Student: Here is the target, the sulfur carrier subunit of molybdopterin synthase: MISVNVKFFGPLRDAVKQDELTLDLPDVSTGEEAFGRLVALSPDLKKWRPSVRLAVNLEYVQFSHSLKSGDELSFIPPVSGG

And here is the starting minibinder: SPFLTRRETFEERLDELRKRLVRVRKRDAAGELSDGELAREVRGLLRQLRRVQALYDRLTPEEKAAAEAVYPFEAVKFALKRLAREAAARQ

Where do they meet?

Tutor: The binder's Tyr71, Pro72 and Ala75 cover a largely hydrophobic patch formed by the target's Phe9, Ala55, Leu58, Tyr60 and Ile76. From the binder's first helix, Arg18 and Val22 lean on target Leu58, and Lys26 forms a salt bridge with target Glu59. All structures and outcomes here are computed, not measured.

Student: Weaker or stronger: the binder with A69S?

Tutor: Neither, by prediction. Ala69, in a binder loop, grazes the target from Ile76 to Val79. With serine the pose shifts, and the residue grazes target Arg53 and Tyr60 instead. Faint contacts replace faint contacts, and the starting design remains the running best.

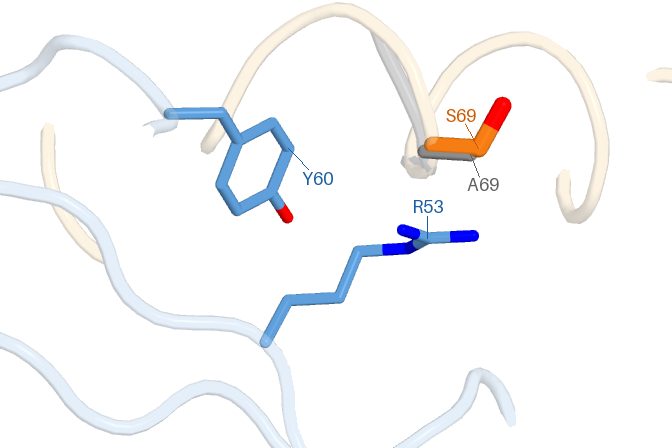
A69S near target Arg53 and Tyr60, with the old binder laid onto the new pose, the old side chain gray, the new one orange and target residues blue. Only one of the repeated predictions is pictured each time, with dashes for its possible hydrogen bonds; the description keeps to bonds found in a majority of the models.

Student: Does P72A reduce the binder's affinity?

Tutor: No, predicted affinity seems steady. Pro72, in the binder's fourth helix, rests on target Phe9 and Ile76, whereas alanine only brushes target Tyr60. The pose shifts, and binder Tyr71 leaves the target's Ala55, Leu58 and Tyr60 for its Phe9, Gly10 and Pro77. Gains and losses may cancel, and the change is dropped.

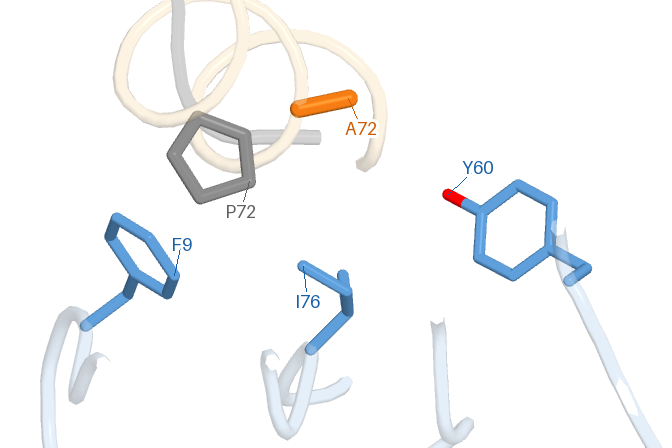
P72A with target Phe9, Tyr60 and Ile76.

Student: For binding, is V70I an upgrade or a downgrade?

Tutor: A sideways move in the model, so valine stays. Binder residue 70 hydrogen-bonds to target Tyr60 through its backbone, which works with either side chain. Losing contact with target Val79 and gaining a few elsewhere makes no clear difference.

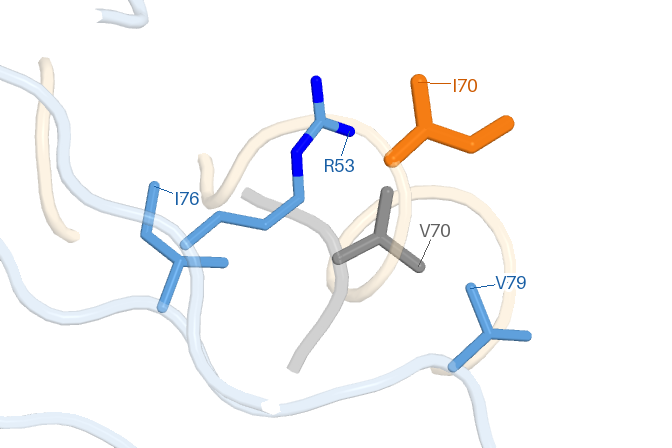
V70I with target Arg53, Ile76 and Val79.

Student: Is the R7N mutant a weaker or stronger partner?

Tutor: Apparently neither, as computed. Arg7, in the binder's first helix, only skims target Val79, and asparagine finds no lasting contact. The position looks peripheral, and the change is not kept.

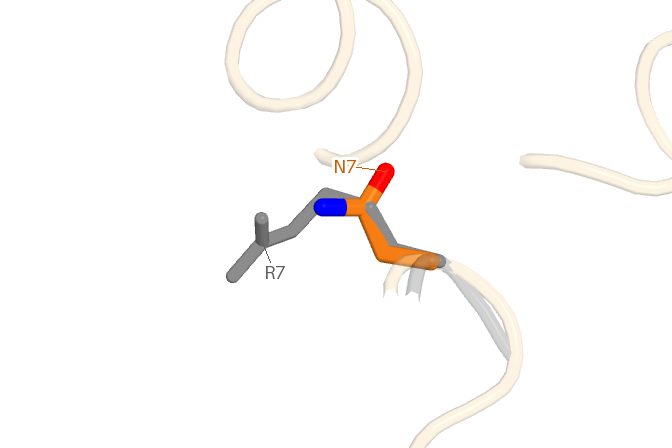
R7N, with the old binder laid onto the new pose.

Student: Weaker or stronger with P72M?

Tutor: Far stronger, the prediction says. Methionine gives up proline's contacts with target Phe9 and Ile76 and settles against target Tyr60. The pose shifts, and binder Tyr71 moves onto target Phe9, Gly10 and Pro77. Alanine caused that move without benefit, so the likely difference is that a long, flexible, nonpolar side chain covers the ring Tyr71 leaves behind. This becomes the running best.

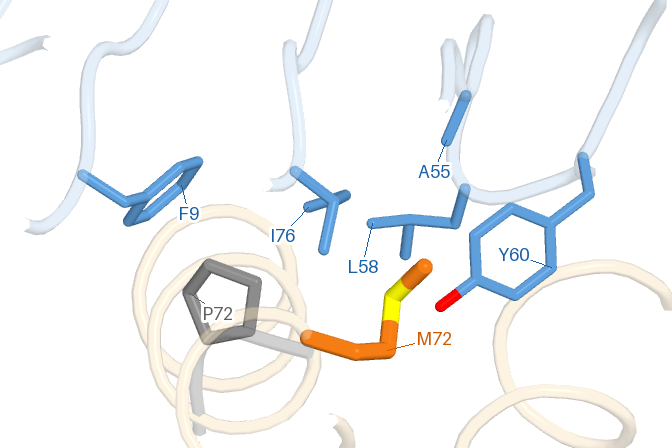
P72M with target Phe9, Ala55, Leu58, Tyr60 and Ile76.

Student: Does V22F reduce affinity?

Tutor: Yes, modelled affinity decreases. Binder Val22 fits against target Leu58 and Glu59, while phenylalanine has only glancing contact with target Asn57 and Glu59. Binder Lys26 also loses its salt bridge. The ring is probably too bulky here, and valine stays.

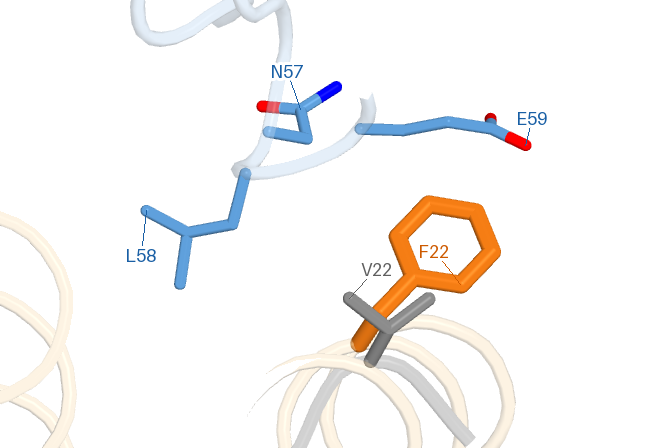
V22F with target Asn57, Leu58 and Glu59.

Student: Is E74Q an upgrade or a downgrade?

Tutor: Neither, as predicted. In the running best, Glu74 lies against target Phe9 and pairs with target Arg13. Neutral glutamine keeps the packing without the salt bridge, suggesting that this charge pair adds little. Glutamate is retained.

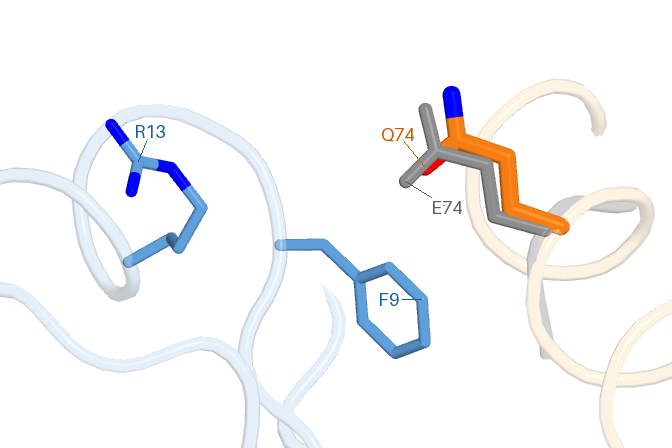
E74Q with target Phe9 and Arg13.

Student: Does F78I make a weaker or stronger partner?

Tutor: Stronger, it appears from the model. Phe78, in the binder's fourth helix, presses on target Lys7 and Glu20, while isoleucine just brushes target Lys7 and Phe9. Binder Arg82 also comes near the like-charged Lys7, so the contacts don't readily explain the gain. Perhaps a large ring sits poorly among charged residues. The change joins P72M in the running best.

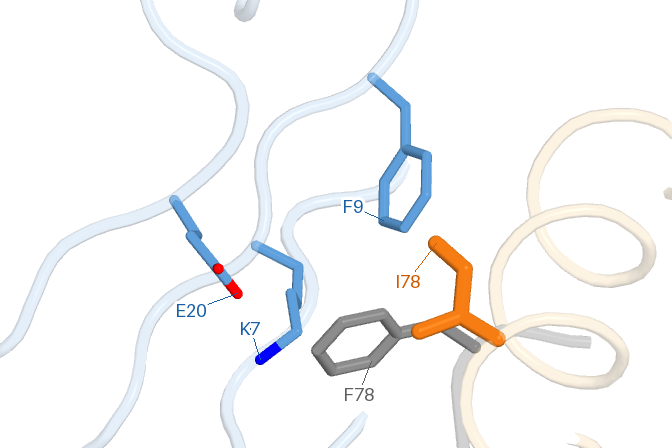
F78I with target Lys7, Phe9 and Glu20.

Student: Weaker or stronger: the binder with K26I?

Tutor: Weaker, by prediction. Binder Lys26 offers a positive charge to target Glu59, whereas the shorter, uncharged isoleucine makes no stable contact. The lost salt bridge is the likely cost, and lysine stays.

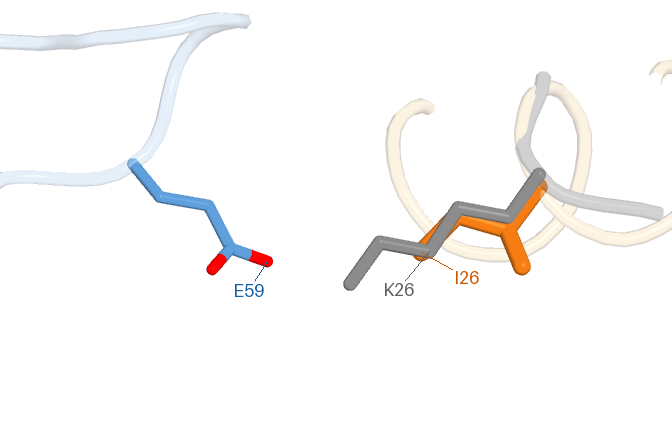
K26I with target Glu59.

Student: Does A69E reduce affinity?

Tutor: No, computed affinity increases. In the running best, Ala69 has no consistent contact with the target. Glutamate reaches from the loop to form a salt bridge with target Arg53, and both hydrogen-bonds to and rests against target Tyr60. Serine only grazed those residues, though in an earlier design, so length and charge probably matter. This change is carried forward.

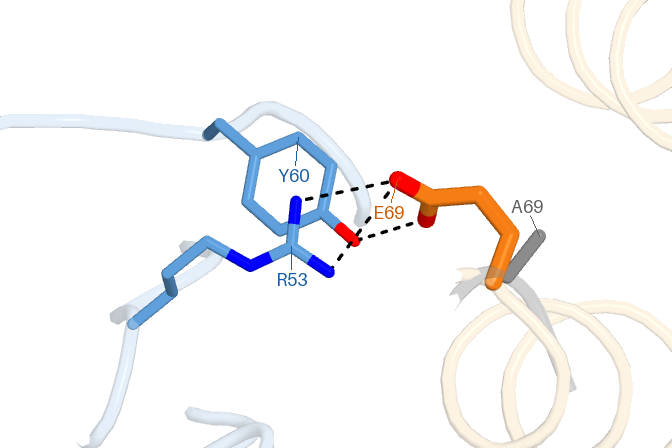
A69E with target Arg53 and Tyr60.

Student: For binding, is I78A an upgrade or a downgrade?

Tutor: A predicted sideways move. Binder Ile78 now rests on target Lys7. Alanine loses that contact, and binder Tyr71 slips off target Ile76. Since alanine does about as well, the earlier gain probably owes more to removing phenylalanine than to adding isoleucine. The running best keeps Ile78.

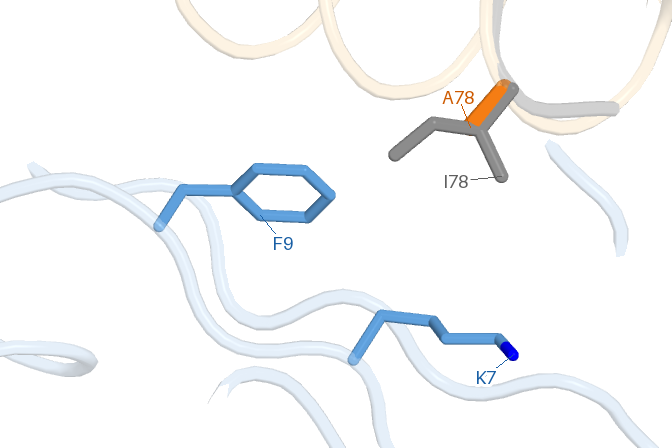
I78A with target Lys7 and Phe9.

Student: On this running best, does K26I make a weaker or stronger partner?

Tutor: Weaker again in the prediction, and it is discarded. The salt bridge to target Glu59 disappears with nothing in its place. The charge pair added at binder Glu69 apparently doesn't make this one dispensable.

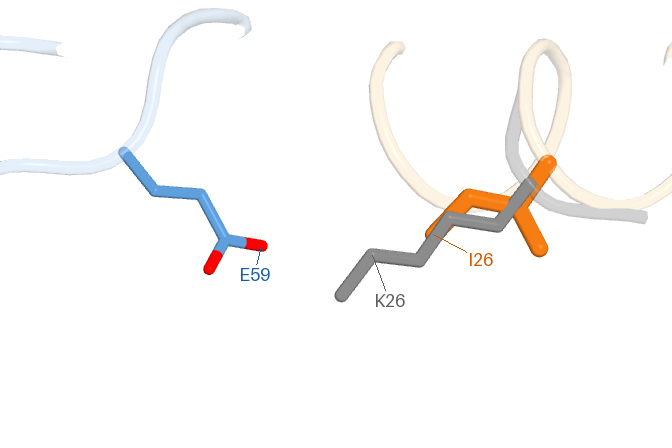
K26I with target Glu59.

Student: Weaker or stronger with V76W?

Tutor: Far weaker, as modelled. Val76, in the binder's fourth helix, nestles against target Leu58, yet the much larger tryptophan hardly reaches it. The likely reason is that its rigid rings cannot fit where valine sits. Valine stays.

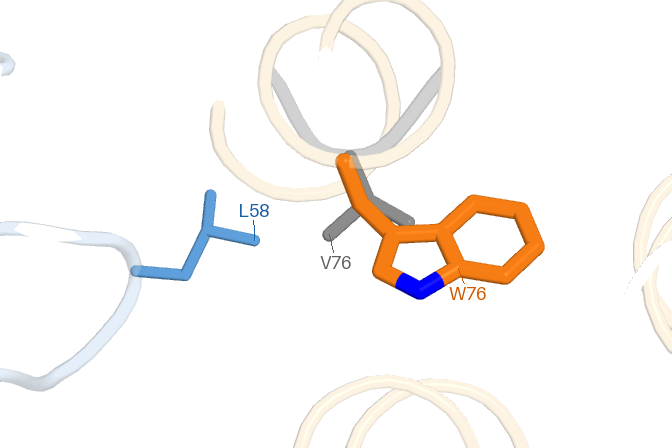
V76W with target Leu58.

Student: Does V76I reduce affinity?

Tutor: No, expected affinity holds steady. Isoleucine keeps the packing against target Leu58, while binder Arg82 switches its salt bridge from target Glu72 to Glu20. There seems to be room for one extra carbon but no reward, so the running best is unchanged.

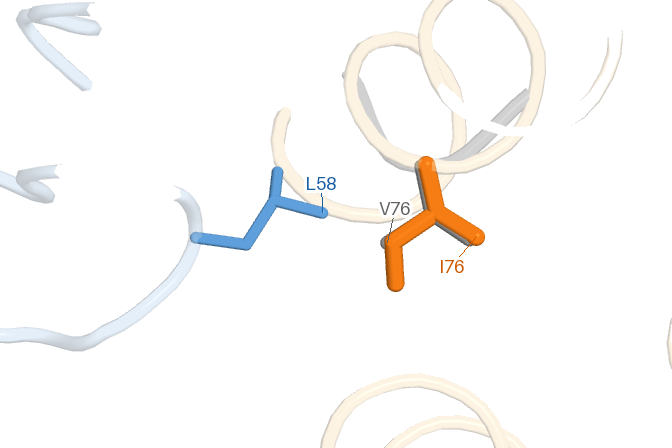
V76I with target Leu58.

Student: Is E74T an upgrade or a downgrade?

Tutor: Neither, the model suggests. Like glutamine, threonine stays against target Phe9 and gives up the salt bridge to target Arg13. That supports the idea that this bridge is optional. The change is not adopted.

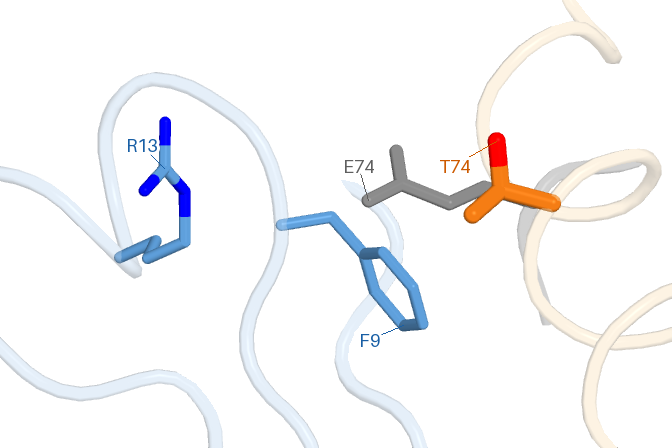
E74T with target Phe9 and Arg13.

Student: Is the A75M mutant a weaker or stronger partner?

Tutor: Weaker, going by the prediction. Binder Ala75 sits on target Phe9, and methionine extends to target Ser74 and Ile76 as well. Meanwhile binder Glu74 loses its bridge to target Arg13, and binder Arg82 moves away from target Lys7. Losing that bridge was harmless before, so I suspect the added bulk disturbs how the helix sits. Alanine stays.

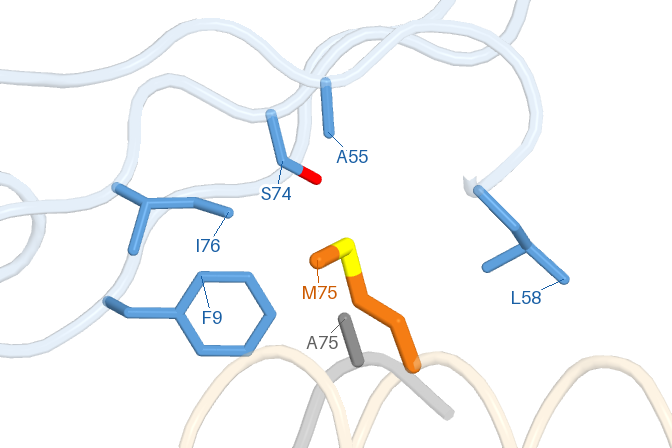
A75M with target Phe9, Ala55, Leu58, Ser74 and Ile76.

Student: Which design is best overall?

Tutor: The one carrying P72M, F78I and A69E. It is predicted to bind far better than the start, with a confidently modelled interface. Its sequence is: SPFLTRRETFEERLDELRKRLVRVRKRDAAGELSDGELAREVRGLLRQLRRVQALYDRLTPEEKAAAEEVYMFEAVKIALKRLAREAAARQ

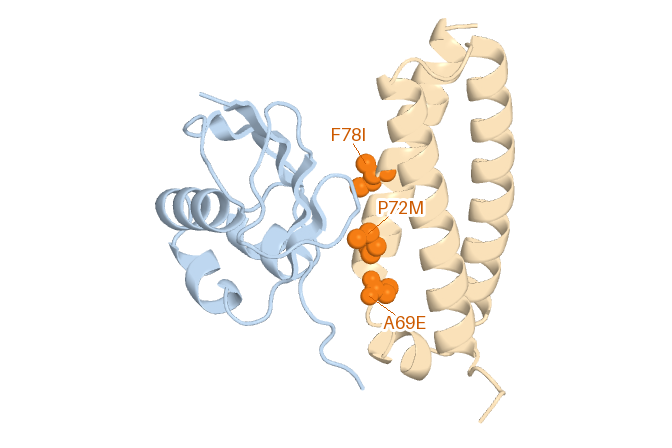
The final complex, with the target pale blue, the binder pale orange and the side chains that differ from the start as orange spheres.

Student: So what does this target want from a binder?

Tutor: The predictions favor a closely fitted hydrophobic center. The binder's long, flexible Met72 covers target Leu58 and Tyr60, while its aromatic Tyr71, never itself changed, lies on target Phe9, Gly10, Ile76 and Pro77. Around these they favor compact binder side chains: valine at 22 and valine or isoleucine at 76 against target Leu58, and alanine at 75 against target Phe9.

They also favor particular charge pairs, binder Lys26 with target Glu59 and binder Glu69 with target Arg53. Binder position 74 tolerates neutral polar residues, and 78 does about equally well with isoleucine or alanine. What they disfavor is removing the binder's charge at 26, or putting bulky side chains at its positions 22, 75, 76 and 78, even when those touch more of the target.